The target was a cupin type-2 domain-containing protein from Alphaproteobacteria: MTDHIPQYSWETIPERELRSGVVQKVFRGDDVLIGQTTLHPGMTTAPHSHPYEQIFMILKGRVTLHVGDQSFDCPAGTVVRIPPNVIHWADGPREEDGPALNMDVWTPLRPDYAEHTTYQTDRFSR

The starting design was a 63-residue minibinder: GFKTLAALLQRVLDVLMAEARRLGKDVPPENIYEYFTREEQREILRRAGFSDADIEKFLAVVR

This is the structural model for those sequences.
């Protein structure tokens, strides 16, 4: 028997401010987590690393991404793999470029962000 | 001193994350810079042996 498969939309998925100028929506599967993040000009930067592989994408706008000692100019259409455990951060978009829309995929599932996916209460409803 | 900015930032992250763990807090790495004030960050890093120059280099990144 196939369980009911609920449909979600990025439009209605709850958002949260991750940090100043960074607003994120998250969605989980079993083994991956997806984030859709709006990056505003003037956002705080937060150099970080984590044990999860990350696929970093820009869907709209333009930012600078730093991965280790490399820097990338990231317009819409950008895709970059960030290896696990490598320090990375983004500079916010320039004021003249406006907000950027970022998409990330992490694998394996990152538990810290997965706690914000509780709206997915019907994944395997019975 | 640190050979690269990335090496400095990784060490800063490690030290700040370790301090939060000592205080019993599980803080995501992206949020650690808002968990401690800038003055607390300076003190933690100074106690861990960072030079003032390296501390200011880090602080210039995290605004």
């Amino acid at each position: 028997m196939t369980d009911h498969i609920p449909q979600y939309s990025w439009e209605t998925i709850p958002e949260r401010e991750l940090r100043s100028g960074v607003v994120q929506k998250v969605f989980r599967g079993d083994d991956v987590l997806i984030g859709q993040t709006t990056l505003h000009p003037g956002m705080t930067t937060a150099p970080h690393s984590h044990p999860y592989e990350q696929i970093f994408m820009i869907l709209k706008g333009r930012v600078t991404l730093h991965v280790g000692d490399q820097s990338f100019d990231c317009p819409a259409g950008t895709v970059v793999r960030i290896p696990p455990n490598v320090i990375h951060w983004a500079d916010g978009p320039r004021e003249e470029d406006g907000p950027a829309l970022n998409m990330d995929v992490w694998t394996p599932l990152r538990p810290d962000y997965a706690e914000h996916t509780t709206y997915q209460t019907d994944r395997f409803s019975r | 001193g640190f050979k690269t900015l990335a090496a400095l930032l990784q060490r800063v992250l490690d030290v700040l994350m370790a301090e939060a763990r000592r205080l019993g807090k599980d803080v995501p790495p992206e949020n650690i810079y808002e968990y401690f004030t800038r003055e607390e960050q300076r003190e933690i890093l100074r106690r861990a042996g960072f030079s003032d120059a390296d501390i200011e280099k880090f602080l210039a990144v995290v605004r």

The site consisted mostly of target loops. The binder's first helix lay against target P47, H48, S49, I87 and W89, with its amino-terminal end near G68 and D69. A following binder loop met target L18 to S20, A46 to H48, R110 and Y113, while the binder's far end returned to P47 and W89.

All structures were computed rather than measured, and each change's effect was inferred from the predicted interface. Each mutant was built on, and compared with, the best design so far, called the template.

The first mutant combined Q10D, E34Q and V61Y, and predicted binding fell far below the template's. Binder Q10 had hydrogen-bonded to target S49, E34 had engaged target R19 and the S20 backbone, and V61 had rested on target W89. The mutant could not be placed reliably on the target, so no single change could be blamed. The starting design remained the template.

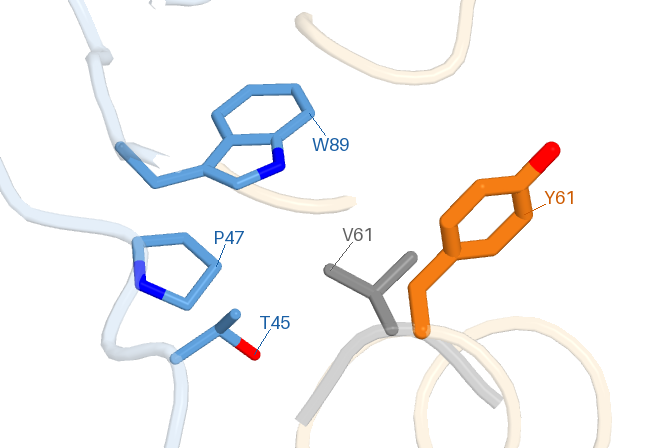
V61Y near target T45, P47 and W89, with the mutant overlaid on the earlier pose; close-ups show the old side chain gray, the new one orange and target residues blue. These views use one predicted model apiece and draw its polar contacts as dashes; a bond that most other predictions lack is treated as absent in the text.

Predicted binding after P28L was stronger. The binder's loop proline had only grazed target D112, whereas leucine lay against both D112 and Y113. Its longer nonpolar side chain probably covered surface that the compact ring could not reach. Nearby, binder E30 gave up a hydrogen bond to target H48 but gained packing on L18 and Y113, and no longer sat close to the like charge of D112. This mutant became the template.

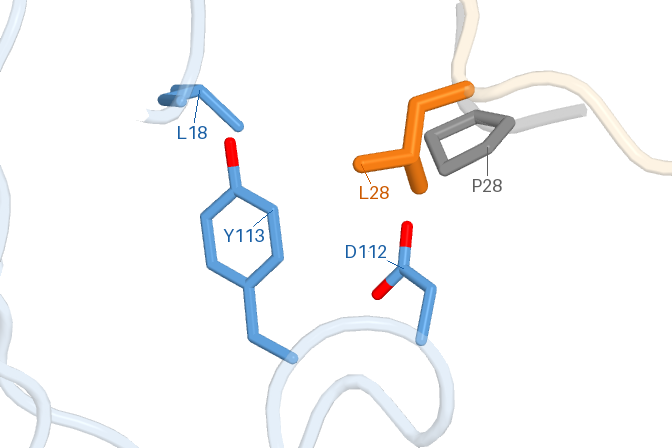
P28L beside target L18, D112 and Y113.

P29R was predicted to weaken the interface greatly. Proline at this loop position had scarcely touched target H48 and S49, and arginine added a hydrogen bond to the S49 backbone. However, binder E30 lost its packing on target L18 and Y113 and again approached D112, and binder T4 lost a hydrogen bond to target D69. Proline restricts the backbone, so its value may have lain in shaping the loop. The template was retained.

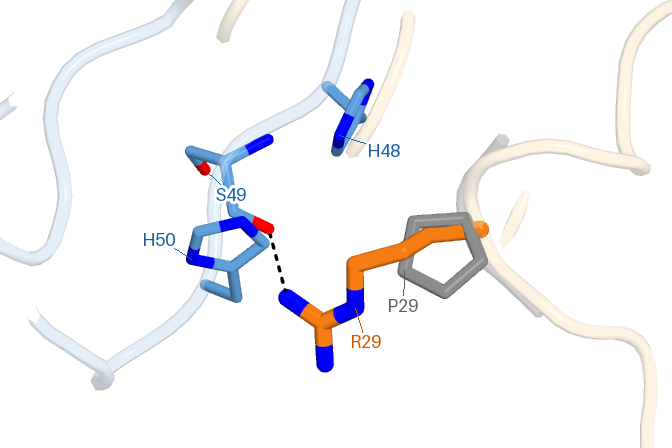
P29R beside target H48, S49 and H50.

The computed effect of Y33F was a large reduction in target engagement. Phenylalanine preserved the tyrosine's packing on target A46 and P47 but, lacking a hydroxyl, could not hydrogen-bond to the P47 backbone. Binder E30 also lost its packing on target Y113. The hydroxyl probably anchored the binder loop by satisfying a backbone group beside the ring. Tyrosine was kept.

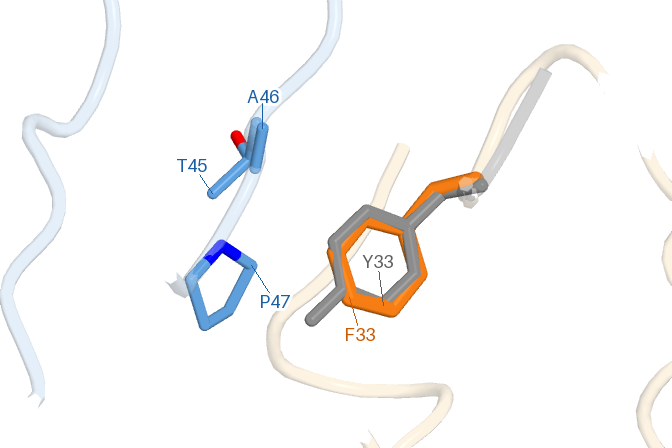
Y33F beside target T45, A46 and P47.

With E30Y in place, the binder was predicted to underperform the template by a wide margin. Glutamate had formed a salt bridge with target R110 and a hydrogen bond with Y113 while packing on L18, H48 and Y113. Tyrosine retained only the packing on L18 and Y113. A bulky neutral ring seemed a poor substitute for a carboxylate positioned between polar partners, and the change was dropped.

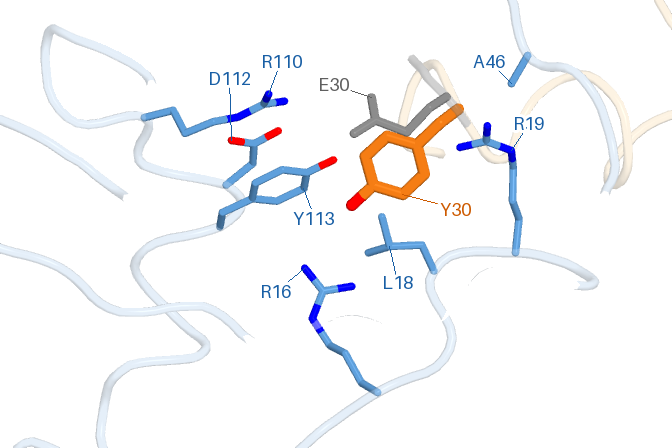
E30Y among target residues including L18, R110, D112 and Y113.

Together, L28Y, N31M and E34L sharply reduced predicted affinity. Binder Y28 kept the leucine's packing and added hydrogen bonds to target E115, H116 and the D112 backbone, and M31 settled on target L18, which asparagine had only brushed. L34, however, lost glutamate's hydrogen bonds to target T44 and the S20 backbone, along with most of its packing. Binder E30 also lost packing and neared target D112. The new contacts apparently did not offset the losses, although the three loop changes could not be judged separately. None was kept.

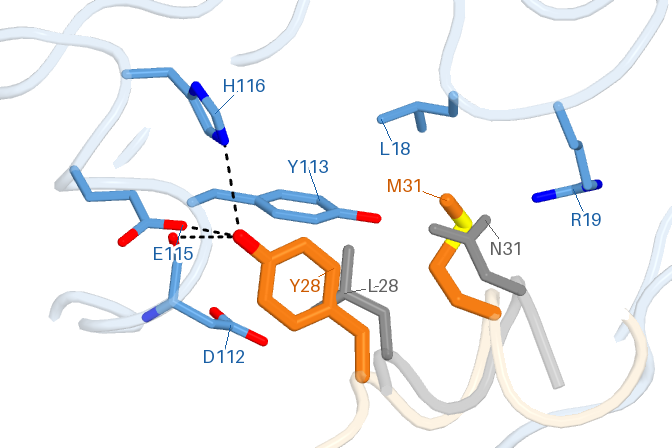
L28Y and N31M near target L18, R19, D112, Y113, E115 and H116.

V61S, in the binder's third helix, lowered predicted binding. Valine had packed on target W89, but serine made only a glancing contact with T45, and binder L9 lost contact with target I87. A small polar side chain was probably ill suited to covering the tryptophan's broad ring. Valine stayed.

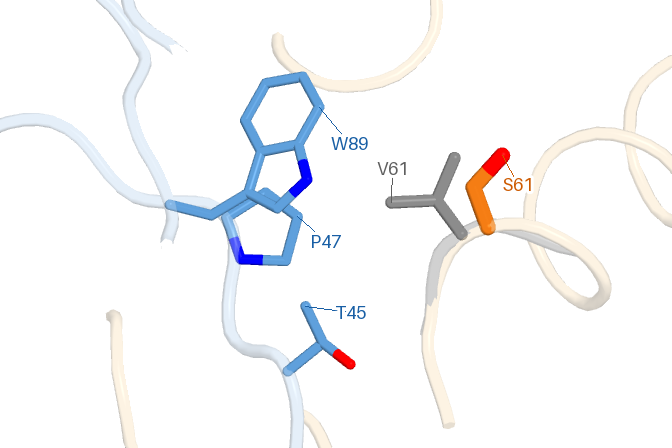
V61S near target T45, P47 and W89.

After L13F, modelled binding was stronger than the template's. Leucine in the first helix had packed on target H48 and S49, and phenylalanine touched I87 as well. Binder Q10 gained packing on target I87 while L9 lost it, and binder P29 came to rest on target H48. The larger, flat side chain may have filled this part of the interface more snugly. The mutant became the template.

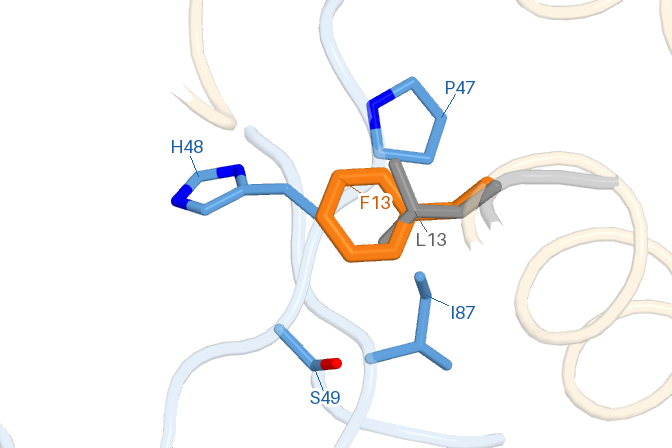
L13F beside target P47, H48, S49 and I87.

The prediction for F50I left the interface about as favorable as before. Neither residue at this binder loop position made a lasting contact with the target, consistent with the neutral result. The template kept phenylalanine.

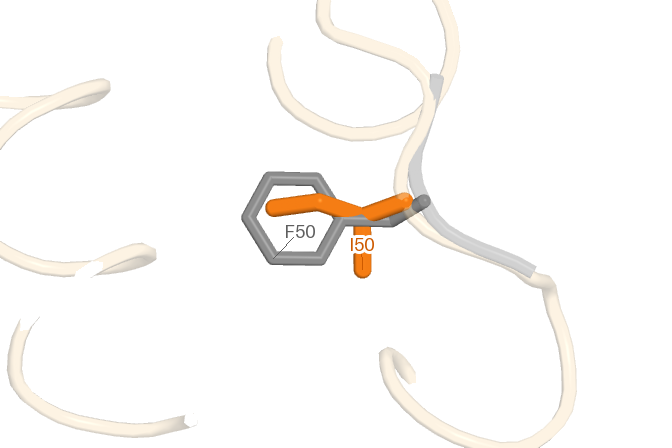
F50I, with no target residue close enough to be drawn.

The combination of N31S, F58A and L59F improved predicted engagement. Binder S31 preserved asparagine's hydrogen bond to the backbone of target L18, though not its packing there. Positions 58 and 59, in the third helix, had no persistent target contact before or after, yet the binder's terminal R63 gained backbone hydrogen bonds with target T45. Repacking of the helix might have repositioned the chain end, but no individual change could be credited. All three entered the template.

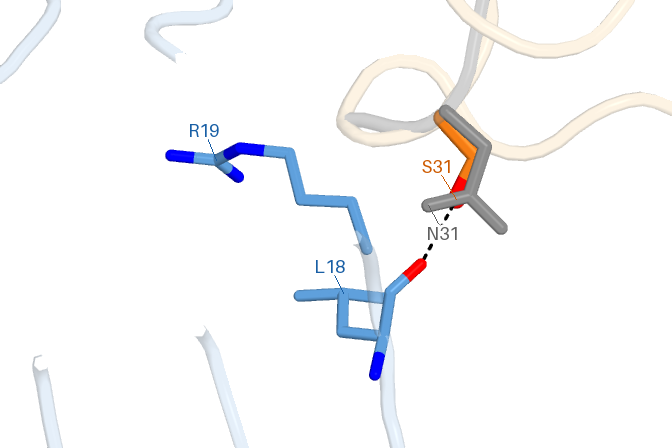
N31S beside target L18 and R19.

With P29N, the binder was expected to bind less well than the template. Asparagine kept proline's packing on target H48 and added a hydrogen bond to the S49 backbone, but binder E30 moved close to the negative charge of target D112. Arginine had produced the same new bond and the same close approach, which supported a role for proline in positioning its neighbor. Proline was retained.

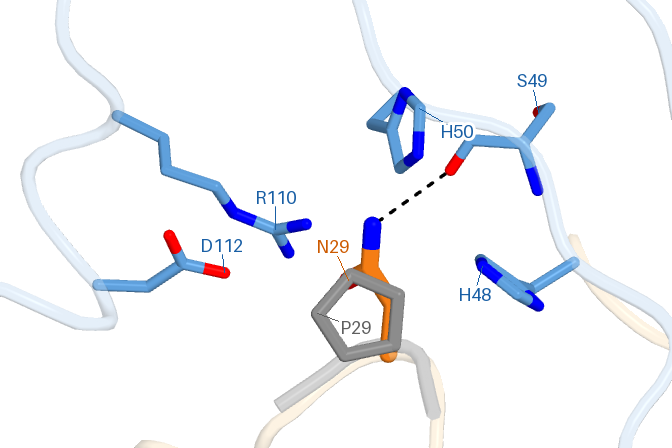
P29N near target H48, S49, H50, R110 and D112.

A6M, E30Q and E34L jointly caused a large loss of computed affinity. Binder M6 extended alanine's contact with target G68 to D69 and I87. Q30 still hydrogen-bonded to target Y113, but the neutral amide lost the R110 salt bridge and the packing on L18. L34 stayed on target R19 without bonding to the S20 backbone, and binder S31 lost its bond to target L18. Weaker polar anchoring of the loop was a plausible cause, though no change was isolated. The template stood.

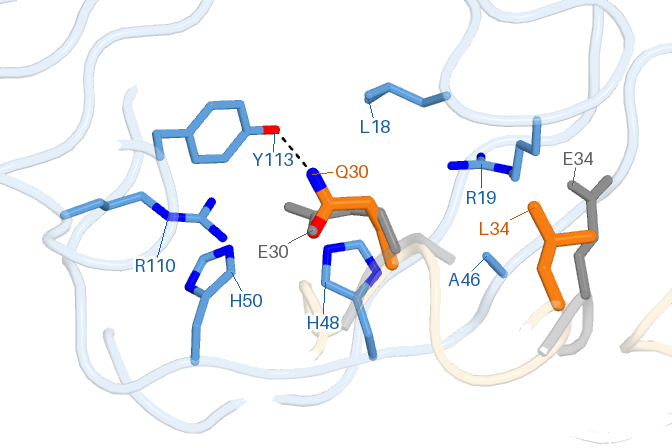
E30Q and E34L among target residues including L18, R19, H48, R110 and Y113.

The reversion F13L brought predicted binding down. Leucine now touched the same target residues as phenylalanine, H48, S49 and I87, so merely reaching I87 did not explain the difference. Binder L9 regained target I87, while binder Q10 and P29 lost their packing on target I87 and H48, respectively. This mirrored the earlier exchange and suggested that the aromatic ring helped to seat its neighbors. Phenylalanine stayed.

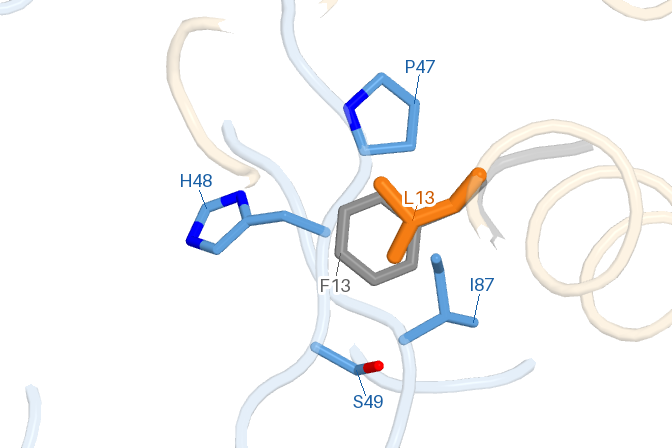
F13L beside target P47, H48, S49 and I87.

Predicted binding after E30D was weaker. Aspartate preserved glutamate's packing, its salt bridge to target R110 and its hydrogen bond to Y113, and even added a bond to H48. The contacts therefore did not explain the decline, although a side chain one carbon shorter may have reached these partners with poorer geometry. Glutamate was kept.

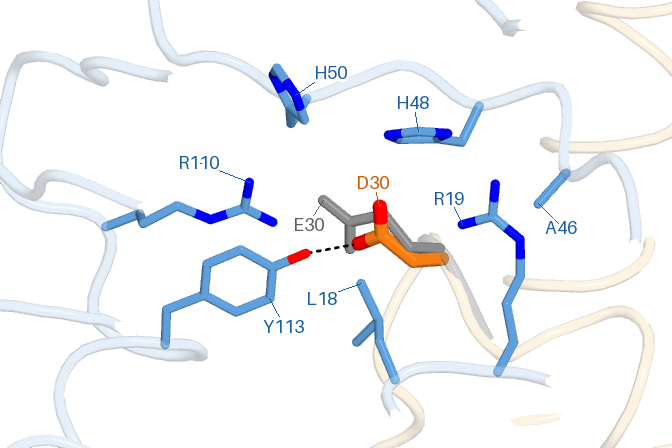
E30D among target residues including L18, H48, R110 and Y113.

E34Y was predicted to leave the strength of the interface essentially intact. Tyrosine kept the packing on target R19, added packing on T44 and T45, and exchanged glutamate's hydrogen bond to the S20 backbone for one to the T45 backbone. Binder E30 meanwhile lost its packing on target L18 and its bond to Y113. Gains and losses may have balanced, and a negative charge at position 34 seemed dispensable. The template was unchanged.

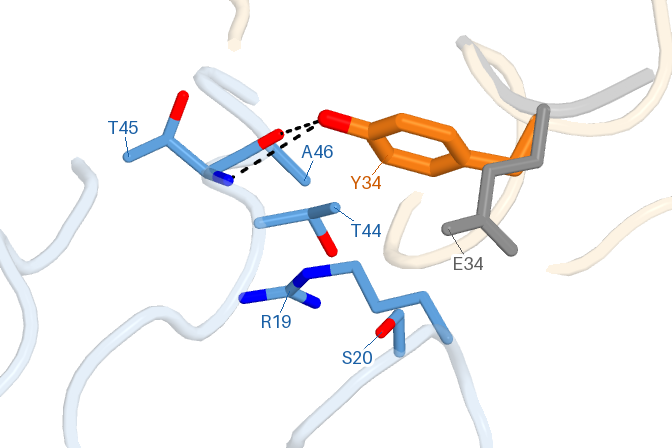
E34Y beside target R19, S20, T44, T45 and A46.

The modelled effect of Q10I was a steep drop in engagement. Glutamine in the first helix had hydrogen-bonded to target S49 and packed on I87. Isoleucine could not form that bond and only skimmed target P111 in a shifted pose, in which binder F13 lost target S49 and I87 and binder T4 lost its packing on target D69. The change was discarded.

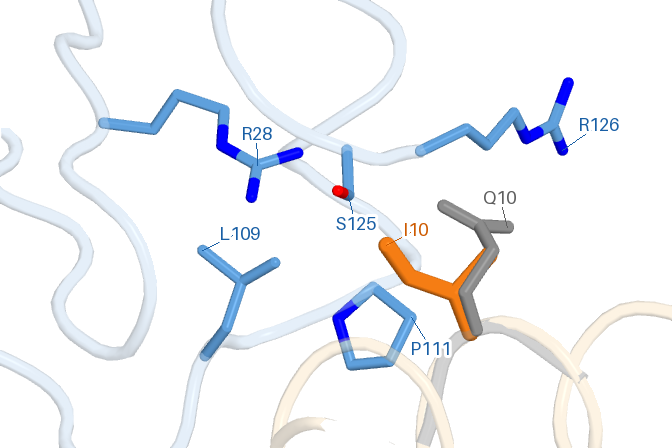
Q10I near target residues including L109 and P111, with the old binder overlaid on the new pose.

Carrying Q10M, the binder was predicted to fall far short of the template. Methionine resembles glutamine in length and flexibility but lacks its amide. The contacts with target S49 and I87 disappeared, and M10 packed on target P111 in a different pose. Together with the isoleucine result, this suggested that the amide helped to fix the helix's position on the target. Glutamine was retained.

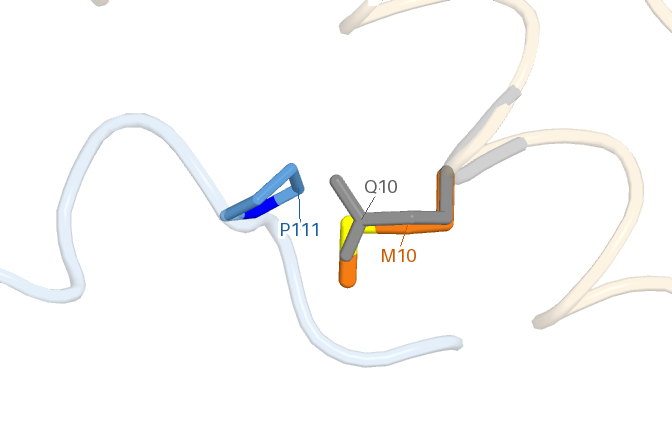
Q10M near target P111, with the old binder overlaid on the new pose.

The best design overall carried L13F, P28L, N31S, F58A and L59F. It had a confidently modelled interface and was predicted to bind far better than the starting design.

Its sequence was: GFKTLAALLQRVFDVLMAEARRLGKDVLPESIYEYFTREEQREILRRAGFSDADIEKAFAVVR

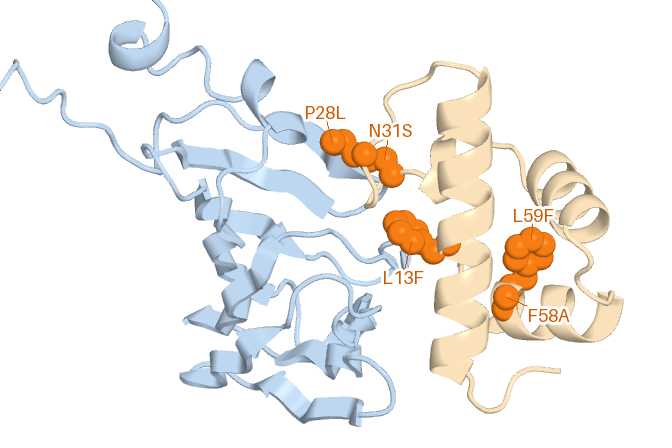
The final complex, with the target pale blue, the binder pale orange and side chains that differ from the start as orange spheres.

The predictions favored a few well-placed polar groups on the binder: glutamine at 10 for target S49, glutamate at 30 for target R110 and Y113, and tyrosine at 33 for the target P47 backbone. Around these they favored nonpolar packing, with phenylalanine at 13 against target H48, S49 and I87, leucine at 28 against target D112 and Y113, and valine at 61 against target W89. Proline was preferred at 29, probably for loop shape. Binder position 34 accepted glutamate or tyrosine, each bonding to the target backbone, while S31, A58 and F59 were supported only as a group.

The predictions argued against nonpolar replacements at binder position 10, removing the hydroxyl at 33, shortening the acid at 30 or exchanging it for a ring, and placing a small polar residue at 61. They also disfavored replacements at 29 that brought binder E30 close to target D112, even when these added a hydrogen bond.